The target is the flagellar protein FlhE from Enterobacterales, possibly one domain of it.

Target sequence: MKRRVMAILALLPLMAQANDGAWSASARGPALSNAGVQASSQPLTASEKINGTMTLVYWRYELNGPAPAGLQARLCSSQRCVPLEGASGATRGLTNVSADEPLRFIFGVEGSGQLKRVLRVLNADVMVNYRGAQ

Starting binder, a nanobody, numbered sequentially along the chain shown: QVQLVESGGGLVQAGGSLRLSCAASGRTLKIYFEGWFRQAPGKERDIVAAILTFLGFTYYADSVKGRFTISRDNAKNTVYLQMNSLKPEDTAVYYCNAVVKKKKKKIRYVSWGQGTQVTVSS

In silico complex, binder last:
């Protein structure tokens, strides 16, 4: 019996089950001159309408230098924020948020007064995985 | 469409090593992401390691940092997962996945292979 027939049949189901997807976006981040205030990136949005919910979100941002002590970074949908540890990572904390909901990074530095160096977020990036509704 | 074929799984004793391969074939599309996921019995499929080409960095789950290495051979269109210092909790079906962009269409497709079993005995 030729195994070639079985191999062809195995490929067809994989093609029919491709309902999940991903989108990515990049934005310039904000600048902060003072501790004790928050600043937001521009919104990070999908380029098209997507029916589905988020699963695993990858993120990163770049700073103009070493992270200051007390840096607080969060990745937020309209309803919920996830604290971010380090300058890159992955989170399931936005699971079940609508797949094409815009995301924003929010930055602050604990304390008060003027920072010794202006904190500039040069890039802020996401790749959002989602489970499709269809 | 991109077709993914995983290989290199098997049975290995704790402390041992395995190297998984994920060969991509089919129509050539721009690849944004390539990654390894695993699913243990009764658990959800979870990320192990990824190359996020569009972001220019590599991600590792905390449970595998320092033990696993993901790499790519562009000439063979193949992504590898080198797994060292294996533990029984690494036992799972391992899947590779890619996110690609069709030319002139901004549609990204997620393709899964059929998986390869890794079993780590104590």
């Amino acid at each position: 019996m030729k195994r070639r027939v079985m191999a062809i049949l195995a490929l067809l189901p994989l093609m029919a089950q491709a309902n999940d997807g991903a989108w990515s976006a990049s934005a310039r981040g904000p600048a902060l001159s003072n501790a004790g205030v928050q600043a937001s990136s521009q919104p990070l949005t999908a380029s098209e309408k997507i029916n589905g919910t988020m699963t695993l979100v990858y993120w990163r941002y770049e700073l103009n230098g070493p992270a200051p002590a007390g840096l607080q970074a969060r990745l937020c949908s309209s309803q919920r924020c996830v604290p971010l540890e380090g300058a890159s990572g992955a989170t399931r904390g936005l699971t079940n948020v609508s797949a094409d909901e815009p995301l924003r990074f929010i930055f602050g530095v604990e304390g008060s007064g003027q920072l010794k160096r202006v904190l500039r977020v040069l890039n802020a990036d996401v790749m959002v995985n989602y489970r499709g509704a269809q | 469409q991109v077709q993914l074929v995983e290989s290199g799984g098997g049975l290995v004793q704790a402390g041992g090593s395995l190297r998984l391969s994920c060969a991509a074939s089919g129509r050539t599309l721009k690849i944004y992401f390539e990654g390894w996921f695993r699913q243990a019995p009764g658990k959800e499929r979870d990320i192990v390691a990824a190359i996020l080409t569009f972001l220019g960095f590599t991600y590792y789950a905390d449970s595998v940092k320092g033990r696993f290495t993901i790499s790519r051979d562009n000439a063979k269109n193949t992504v590898y997962l080198q797994m060292n210092s294996l533990k029984p909790e690494d036992t799972a079906v391992y899947y590779c996945n890619a996110v690609v962009k069709k030319k002139k269409k901004k549609i990204r497709y997620v393709s899964w292979g059929q998986g390869t079993q890794v079993t780590v005995s104590s």

Every structure and every outcome described here comes from computation; no binding has been measured.

The first variant carries Leu55→Gln, in CDR2 of the binder, and its predicted binding is reduced relative to the starting design, which remains the incumbent, the best design so far. In the incumbent, Leu55 lies against the target's Arg60 and Asp125, and its backbone hydrogen-bonds to Arg60. With Gln55 the prediction settles on no reliable placement, so there are no new contacts to compare. A likely reason is that the polar glutamine gives up the nonpolar surface that leucine offers.

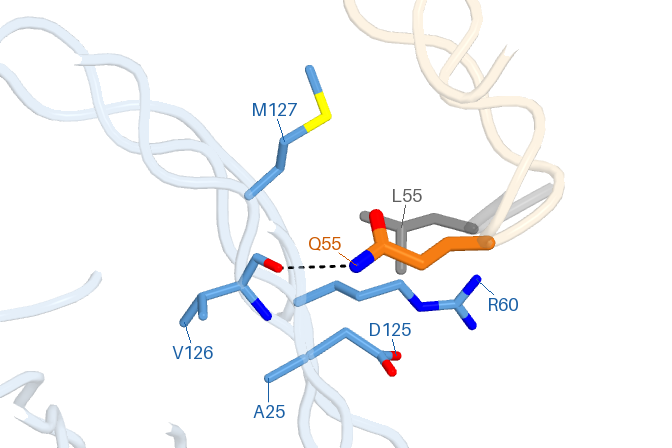
Leu55→Gln, with the old side chain in gray, the new one in orange and the target's Arg60, Asp125 and neighboring residues in blue. Only one of the repeated predictions is pictured each time, with dashes for its possible hydrogen bonds; some don't hold up in repeat predictions, and the text doesn't count them.

Two positions along CDR2, the next variant makes the substitution Phe57→Leu. Computed binding goes down, and the incumbent stays. Phe57 rests against the target's Ser88, a small residue on a strand. The model gives no trustworthy position for Leu57, so the contacts cannot show what fails. Leucine is nonpolar too, but it lacks the aromatic ring, and that loss may matter here.

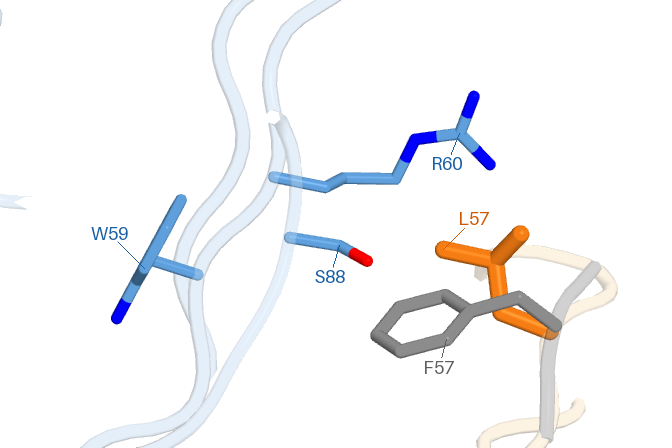
Phe57→Leu, with the variant laid onto the earlier design's pose near the target's Trp59, Arg60 and Ser88.

In CDR3, Tyr109→Lys gives improved predicted binding, and the variant becomes the new incumbent. Tyr109 has no steady contact with the target. Lys109 lies along the target's Gly21 and Asn129 and forms a hydrogen bond to Asn129, while the binder's Val99 gains contact with Met127. The improvement plausibly reflects a long, polar side chain finding a polar partner where the tyrosine had none.

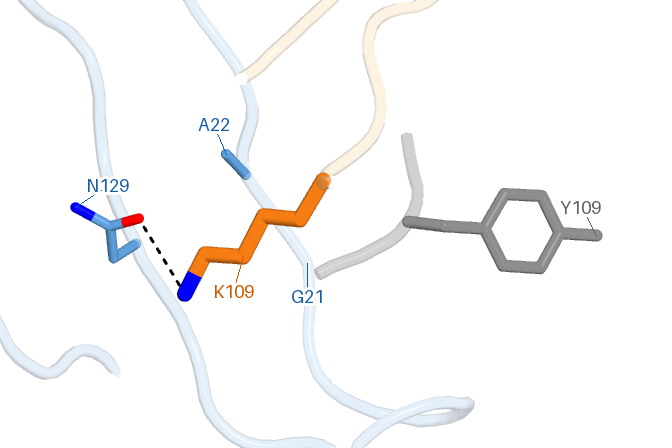
Tyr109→Lys, beside the target's Gly21, Ala22 and Asn129.

On this new background comes Phe57→Gln. Predicted binding is greatly reduced, so the incumbent with Lys109 is kept. There, Phe57 touches the target's Arg60, Ser88 and Gly89. Gln57 has no dependable modelled placement. Glutamine is polar and has no ring, so it probably cannot replace the aromatic contact.

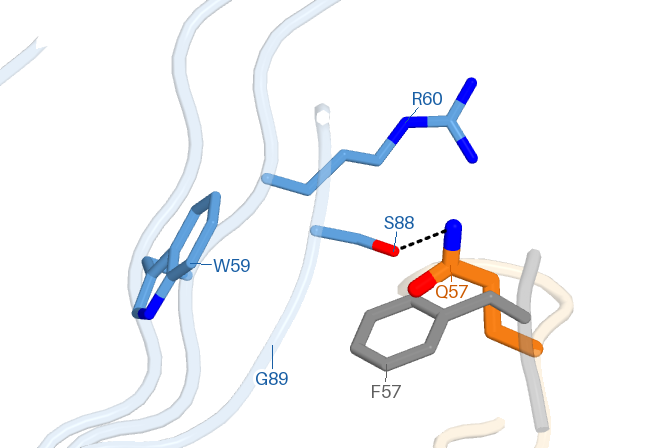
Phe57→Gln, near the target's Trp59, Arg60, Ser88 and Gly89.

The following variant joins a CDR1 change to a CDR3 change, Ile31→Thr + Arg108→Met. Together they improve computed binding, and both are carried forward. Residue 31 has no steady target contact before or after. Arg108 has none in the incumbent either, but Met108 lies against Ala22, Trp23 and Ser24 of the target, and its backbone hydrogen-bonds with that of Ala22. The whole pose also shifts: Phe37 now meets Leu56, the backbone of Arg45 bonds to Arg92, and Leu55 reaches Tyr58. Methionine's uncharged, flexible side chain may suit this strand better than arginine's, but the pair was not separated, so neither substitution can claim the gain alone.

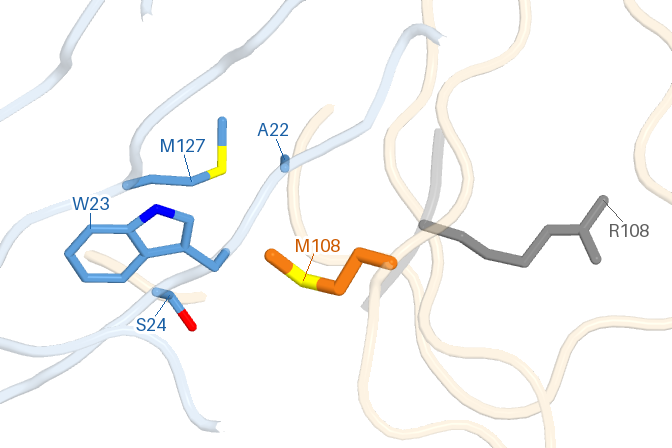
Arg108→Met, from the variant that also carries Ile31→Thr, near the target's Ala22, Trp23, Ser24 and Met127.

Two CDR2 phenylalanines change at once in Phe54→Leu + Phe57→Leu, and predicted binding is reduced; the incumbent stands. Leu54 keeps the contact with the target's Ser24 and adds Met127. At position 57, phenylalanine spans Trp59, Arg60, Ser88 and Gly89, whereas leucine retains only Arg60. Leu55 also loses Asp125 and Val126. The shrunken footprint at 57 is a reasonable suspect, though the pair cannot assign the blame.

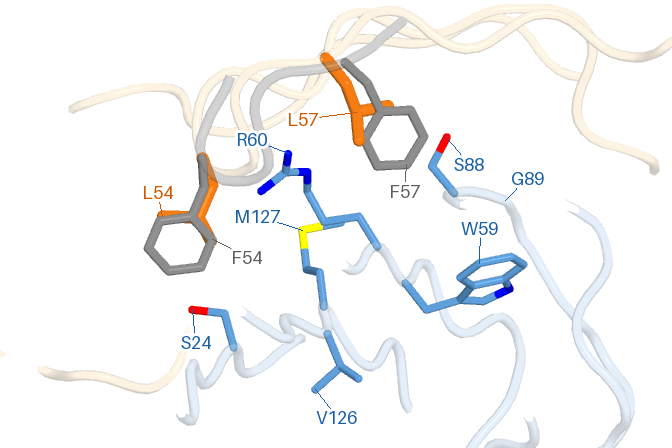
Phe54→Leu + Phe57→Leu, among the target's Ser24, Trp59, Arg60, Ser88, Gly89, Val126 and Met127.

Leu55→Phe tests a bulkier nonpolar side chain, and computed binding goes down, leaving the incumbent in place. Leu55 lies against the target's Tyr58, Asp125 and Val126, with its backbone bonded to Arg60. Phe55 meets Arg60, Asp125, Val126 and Met127, but the contact with Tyr58 and the backbone hydrogen bond are gone. Nearby, Ile47 gains Tyr58 and Phe57 loses Gly89. The larger ring may fit less well, since more surface has not brought a better prediction.

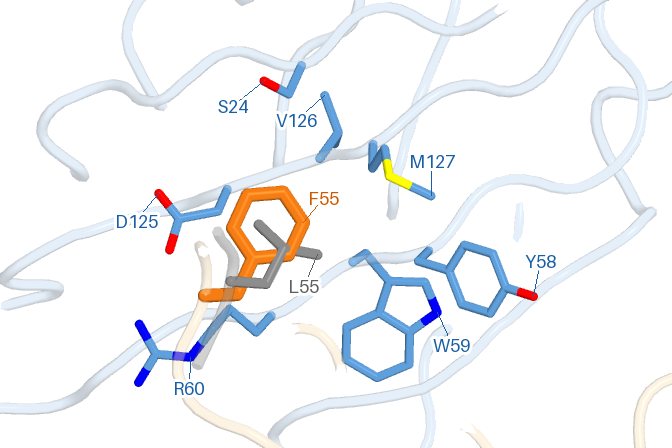
Leu55→Phe, near the target's Tyr58, Arg60, Asp125, Val126 and Met127.

At the far end of CDR2, Tyr59→Trp leaves predicted binding much reduced, and it is not adopted. Tyr59 rests on the target's Gly89 and Ala90; Trp59 of the binder keeps only Gly89. The change is felt elsewhere too, as Leu55 loses Tyr58 and Val126, and Phe57 loses Gly89, while Ile47 gains Tyr58. Tryptophan is larger than tyrosine, and its bulk may disturb the neighboring contacts.

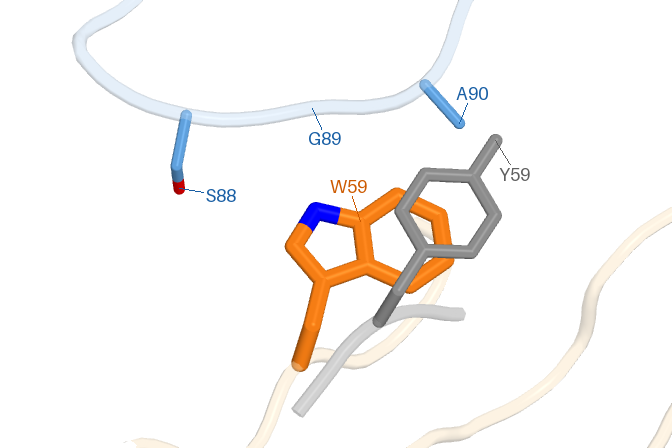
Tyr59→Trp, near the target's Ser88, Gly89 and Ala90.

With Lys106→Arg in CDR3, predicted binding is essentially unchanged, and the incumbent keeps its lysine. Lys106 lies against the target's Glu48. Arg106 instead hydrogen-bonds to Ser47 and to the backbone of Thr45. Both side chains are long and positively charged, which may be why one set of polar contacts substitutes for the other at no clear gain or cost.

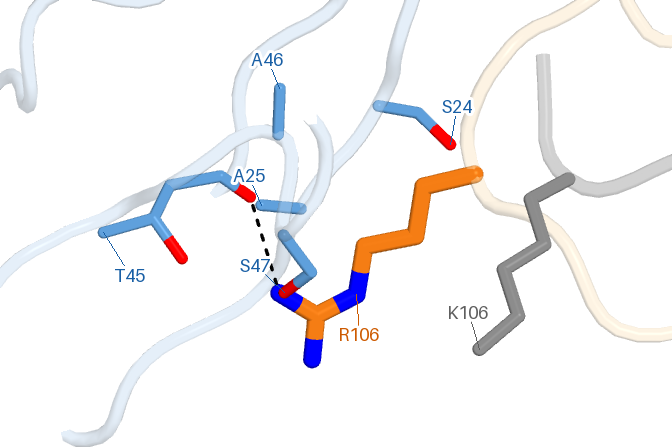
Lys106→Arg, with the old binder laid onto the new pose, near the target's Thr45 and Ser47.

Phe57→Glu puts a negative charge close to the target's Arg60, and computed binding goes down by a large margin; the incumbent is retained. The expected salt bridge with Arg60 does form in the model. However, the contacts that Phe57 makes with Trp59, Ser88 and Gly89 disappear, Phe54 exchanges Ser24 for Met127, and Leu55 loses Tyr58 and Val126. One charge pair apparently does not repay the lost aromatic surface.

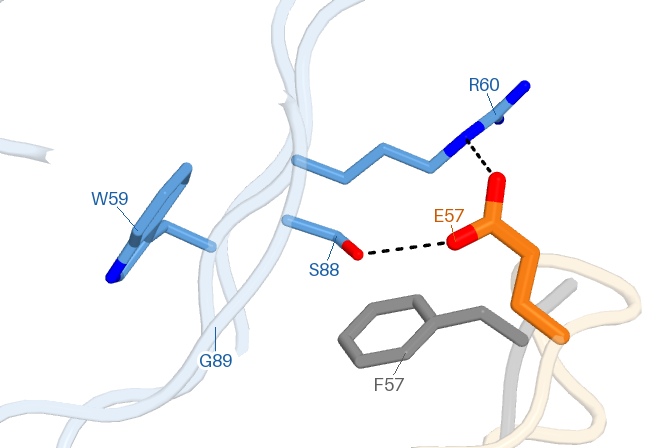
Phe57→Glu, near the target's Trp59, Arg60, Ser88 and Gly89.

Another double variant, Gly56→Asp + Phe57→Tyr, also has reduced predicted binding and is set aside. The backbone of Gly56 hydrogen-bonds to the target's Arg60, and Asp56 has no steady contact at all. Tyr57 keeps Ser88, now with a hydrogen bond, but loses Trp59, Arg60 and Gly89. Leu55 again parts from Tyr58 and Val126. Tyrosine preserves the ring but adds a polar hydroxyl; whether that or the aspartate does the harm cannot be told from the pair.

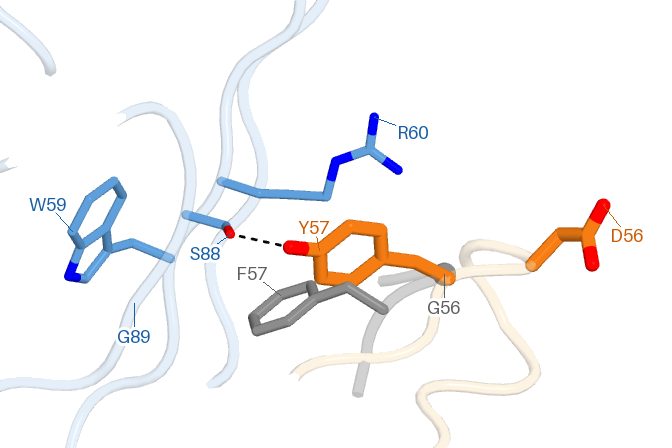
Gly56→Asp + Phe57→Tyr, near the target's Trp59, Arg60, Ser88 and Gly89.

For Phe57→His, predicted binding is far lower, and the incumbent goes on unchanged. Where Phe57 covers the target's Trp59, Arg60, Ser88 and Gly89, His57 makes only marginal contact with Arg60 and Ser88. Leu55 loses its backbone hydrogen bond to Arg60 along with Tyr58 and Val126. Histidine is aromatic but smaller and more polar, so a ring alone seems insufficient.

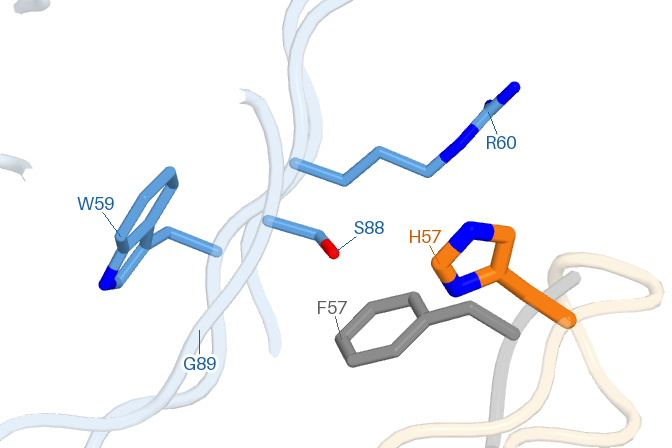
Phe57→His, near the target's Trp59, Arg60, Ser88 and Gly89.

Leu55→Glu + Met108→Val changes CDR2 and CDR3 together. Computed binding drops sharply, and neither substitution is kept. In the incumbent, Leu55 touches Tyr58, Asp125 and Val126 of the target, and Met108 covers Ala22, Trp23 and Ser24. The variant has no reliable modelled pose, so its contacts offer no explanation. An acidic side chain near the target's Asp125 would be expected to be unfavorable, but the separate contribution of valine is unknown.

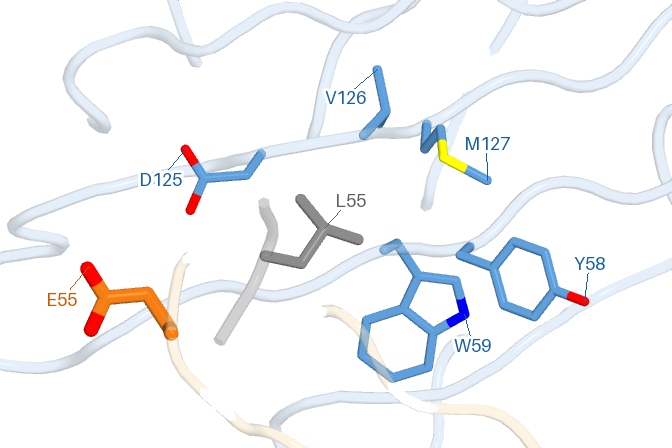
Leu55→Glu, from the variant that also carries Met108→Val, laid onto the earlier design's pose near the target's Tyr58, Asp125 and Val126.

The same two loops change in Leu55→Val + Ile107→Asn, again with reduced predicted binding, and the incumbent holds. Val55 meets the target's Arg60 and Asp125 but loses Tyr58, Val126 and the backbone hydrogen bond to Arg60. Asn107 keeps the contact with Glu48 and adds a hydrogen bond to it. Glu44 gains a salt bridge with Arg92, and Ile47 gains Tyr58, while Phe57 loses Gly89. Valine's shorter side chain may reach too little of the surface, although the asparagine could also contribute.

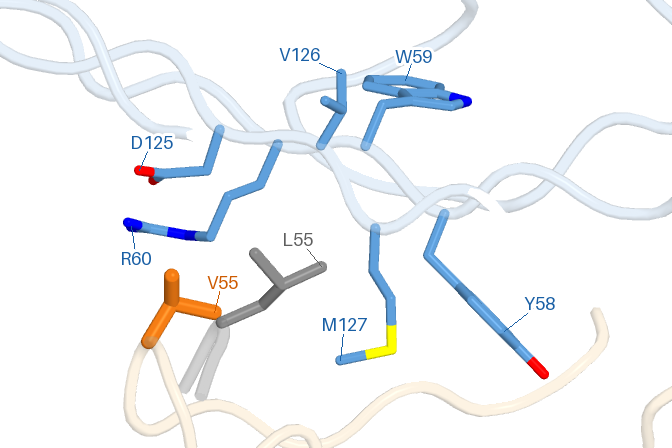
Leu55→Val, from the variant that also carries Ile107→Asn, near the target's Tyr58, Arg60, Asp125 and Val126.

Tyr59→Phe removes just a hydroxyl group, and predicted binding is about the same; the incumbent keeps its tyrosine. Both side chains rest against the target's Gly89 and Ala90. The ring, rather than the hydroxyl, therefore seems to do the work here.

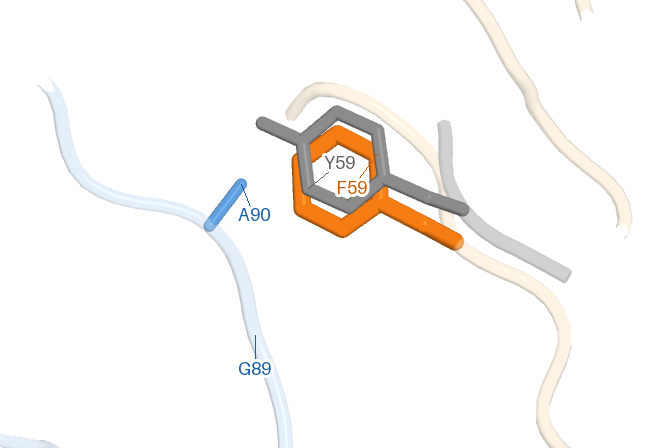
Tyr59→Phe, near the target's Gly89 and Ala90.

When the same position becomes charged, in Tyr59→Arg, computed binding goes down, and the variant is dropped. Arg59 stays near the target's Gly89 but loses Ala90. Leu55 gives up Tyr58 and Val126, and Phe57 gives up Gly89. A flexible, charged chain is probably a poor replacement for a flat aromatic ring on these small residues.

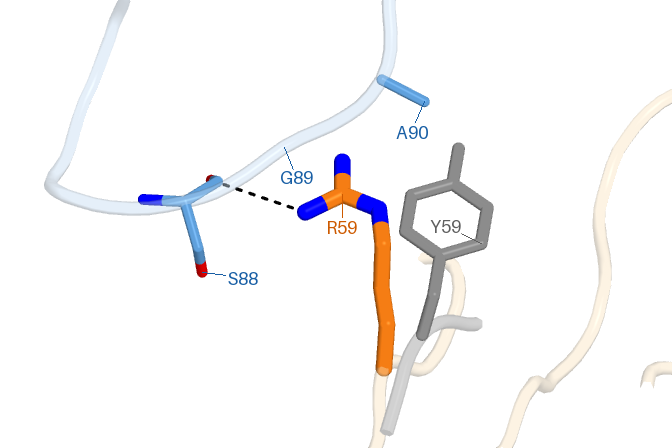
Tyr59→Arg, near the target's Ser88, Gly89 and Ala90.

Late in CDR3, Val110→Ile improves predicted binding and becomes part of the new incumbent. Val110 touches only the target's Gly21. Ile110 extends across Asp20, Gly21, Ala22 and Asn129, and its backbone hydrogen-bonds with that of Asp20. Val99 also gains Ala22, while Met108 loses Ser24. The slightly larger nonpolar side chain plausibly covers more of this strand.

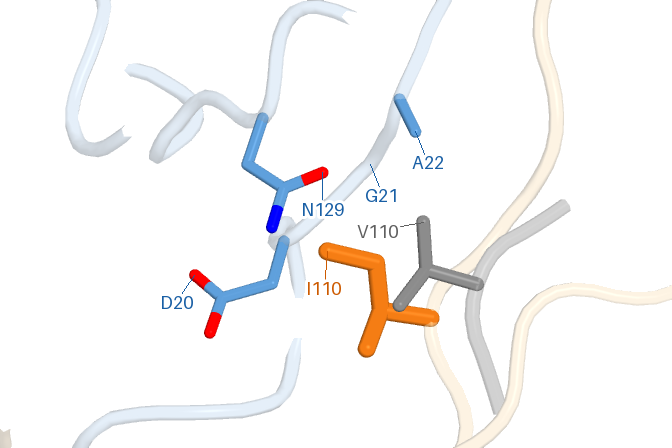
Val110→Ile, near the target's Asp20, Gly21, Ala22 and Asn129.

In CDR1, Phe33→Ala takes away a whole aromatic ring, and predicted binding is greatly improved; the variant replaces the incumbent. Phe33 lies against the target's Tyr58 and Met127, and Ala33 retains only a faint contact with Met127. Other binder residues move in: Ala50 meets Tyr58, Phe54 reaches Met127, and Lys106 touches Ser47. Leu55 loses Trp59, and Val99 loses Ala22. The smaller side chain may make room for these neighbors, but the contacts alone do not account for so large a gain.

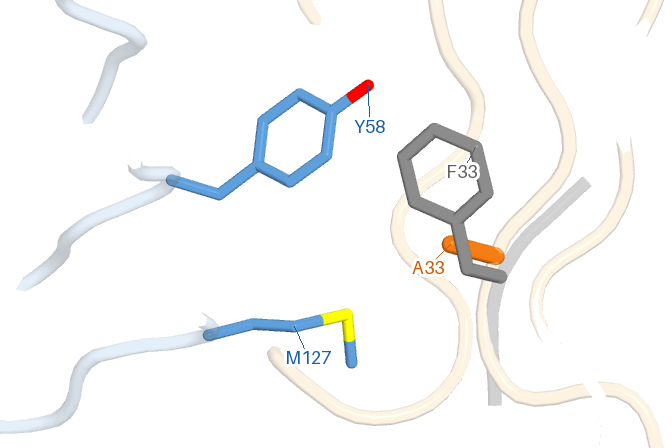
Phe33→Ala, near the target's Tyr58 and Met127.

This last incumbent is the best design overall, with predicted binding far better than that of the start. It carries Ile31→Thr, Phe33→Ala, Arg108→Met, Tyr109→Lys and Val110→Ile.

Final binder sequence: QVQLVESGGGLVQAGGSLRLSCAASGRTLKTYAEGWFRQAPGKERDIVAAILTFLGFTYYADSVKGRFTISRDNAKNTVYLQMNSLKPEDTAVYYCNAVVKKKKKKIMKISWGQGTQVTVSS

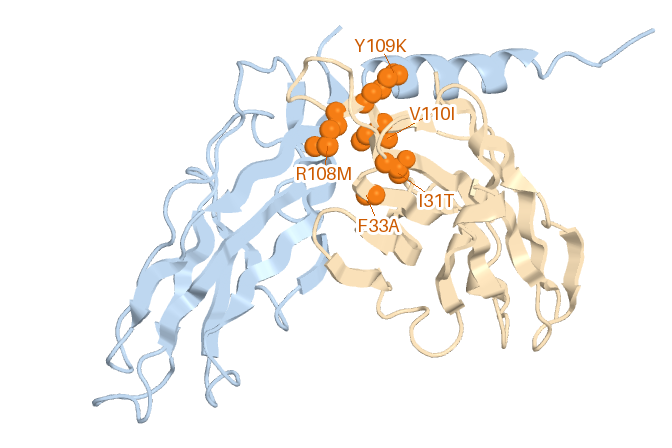
The whole final complex, with the target in pale blue, the binder in pale orange and the side chains that differ from the start as orange spheres.

For this target, the predictions favor a binder whose CDR2 presents a nonpolar, partly aromatic surface. Position 57 calls for phenylalanine, which covers the target's Trp59, Arg60, Ser88 and Gly89. Leucine, glutamine, glutamate and histidine each do worse there on their own, and tyrosine does worse alongside Gly56→Asp. Position 55 favors leucine, near Tyr58 and with its backbone bonded to Arg60: glutamine and phenylalanine are both worse alone, while glutamate and valine were tried only in losing pairs. Position 59 needs a ring of moderate size against Gly89 and Ala90. Tyrosine and phenylalanine serve about equally, but tryptophan and arginine do not.

CDR3 contributes contacts along the target's strand from Asp20 to Ser24. Isoleucine is favored over valine at 110, and lysine over tyrosine at 109, where Asn129 offers a polar partner. Methionine at 108 arrives with a gain shared with Ile31→Thr, so its own value is likely but unproven. At 106, either lysine or arginine is acceptable. In CDR1, position 33 favors a small alanine over phenylalanine, a reminder that a side chain with more contacts is not always the better one.

What to avoid is polarity or charge at 57, even when it gains a salt bridge with Arg60, and extra bulk at 55 or 59. Polar side chains are better placed at the edge, as at 106 and 109, where the model gives them partners on the target.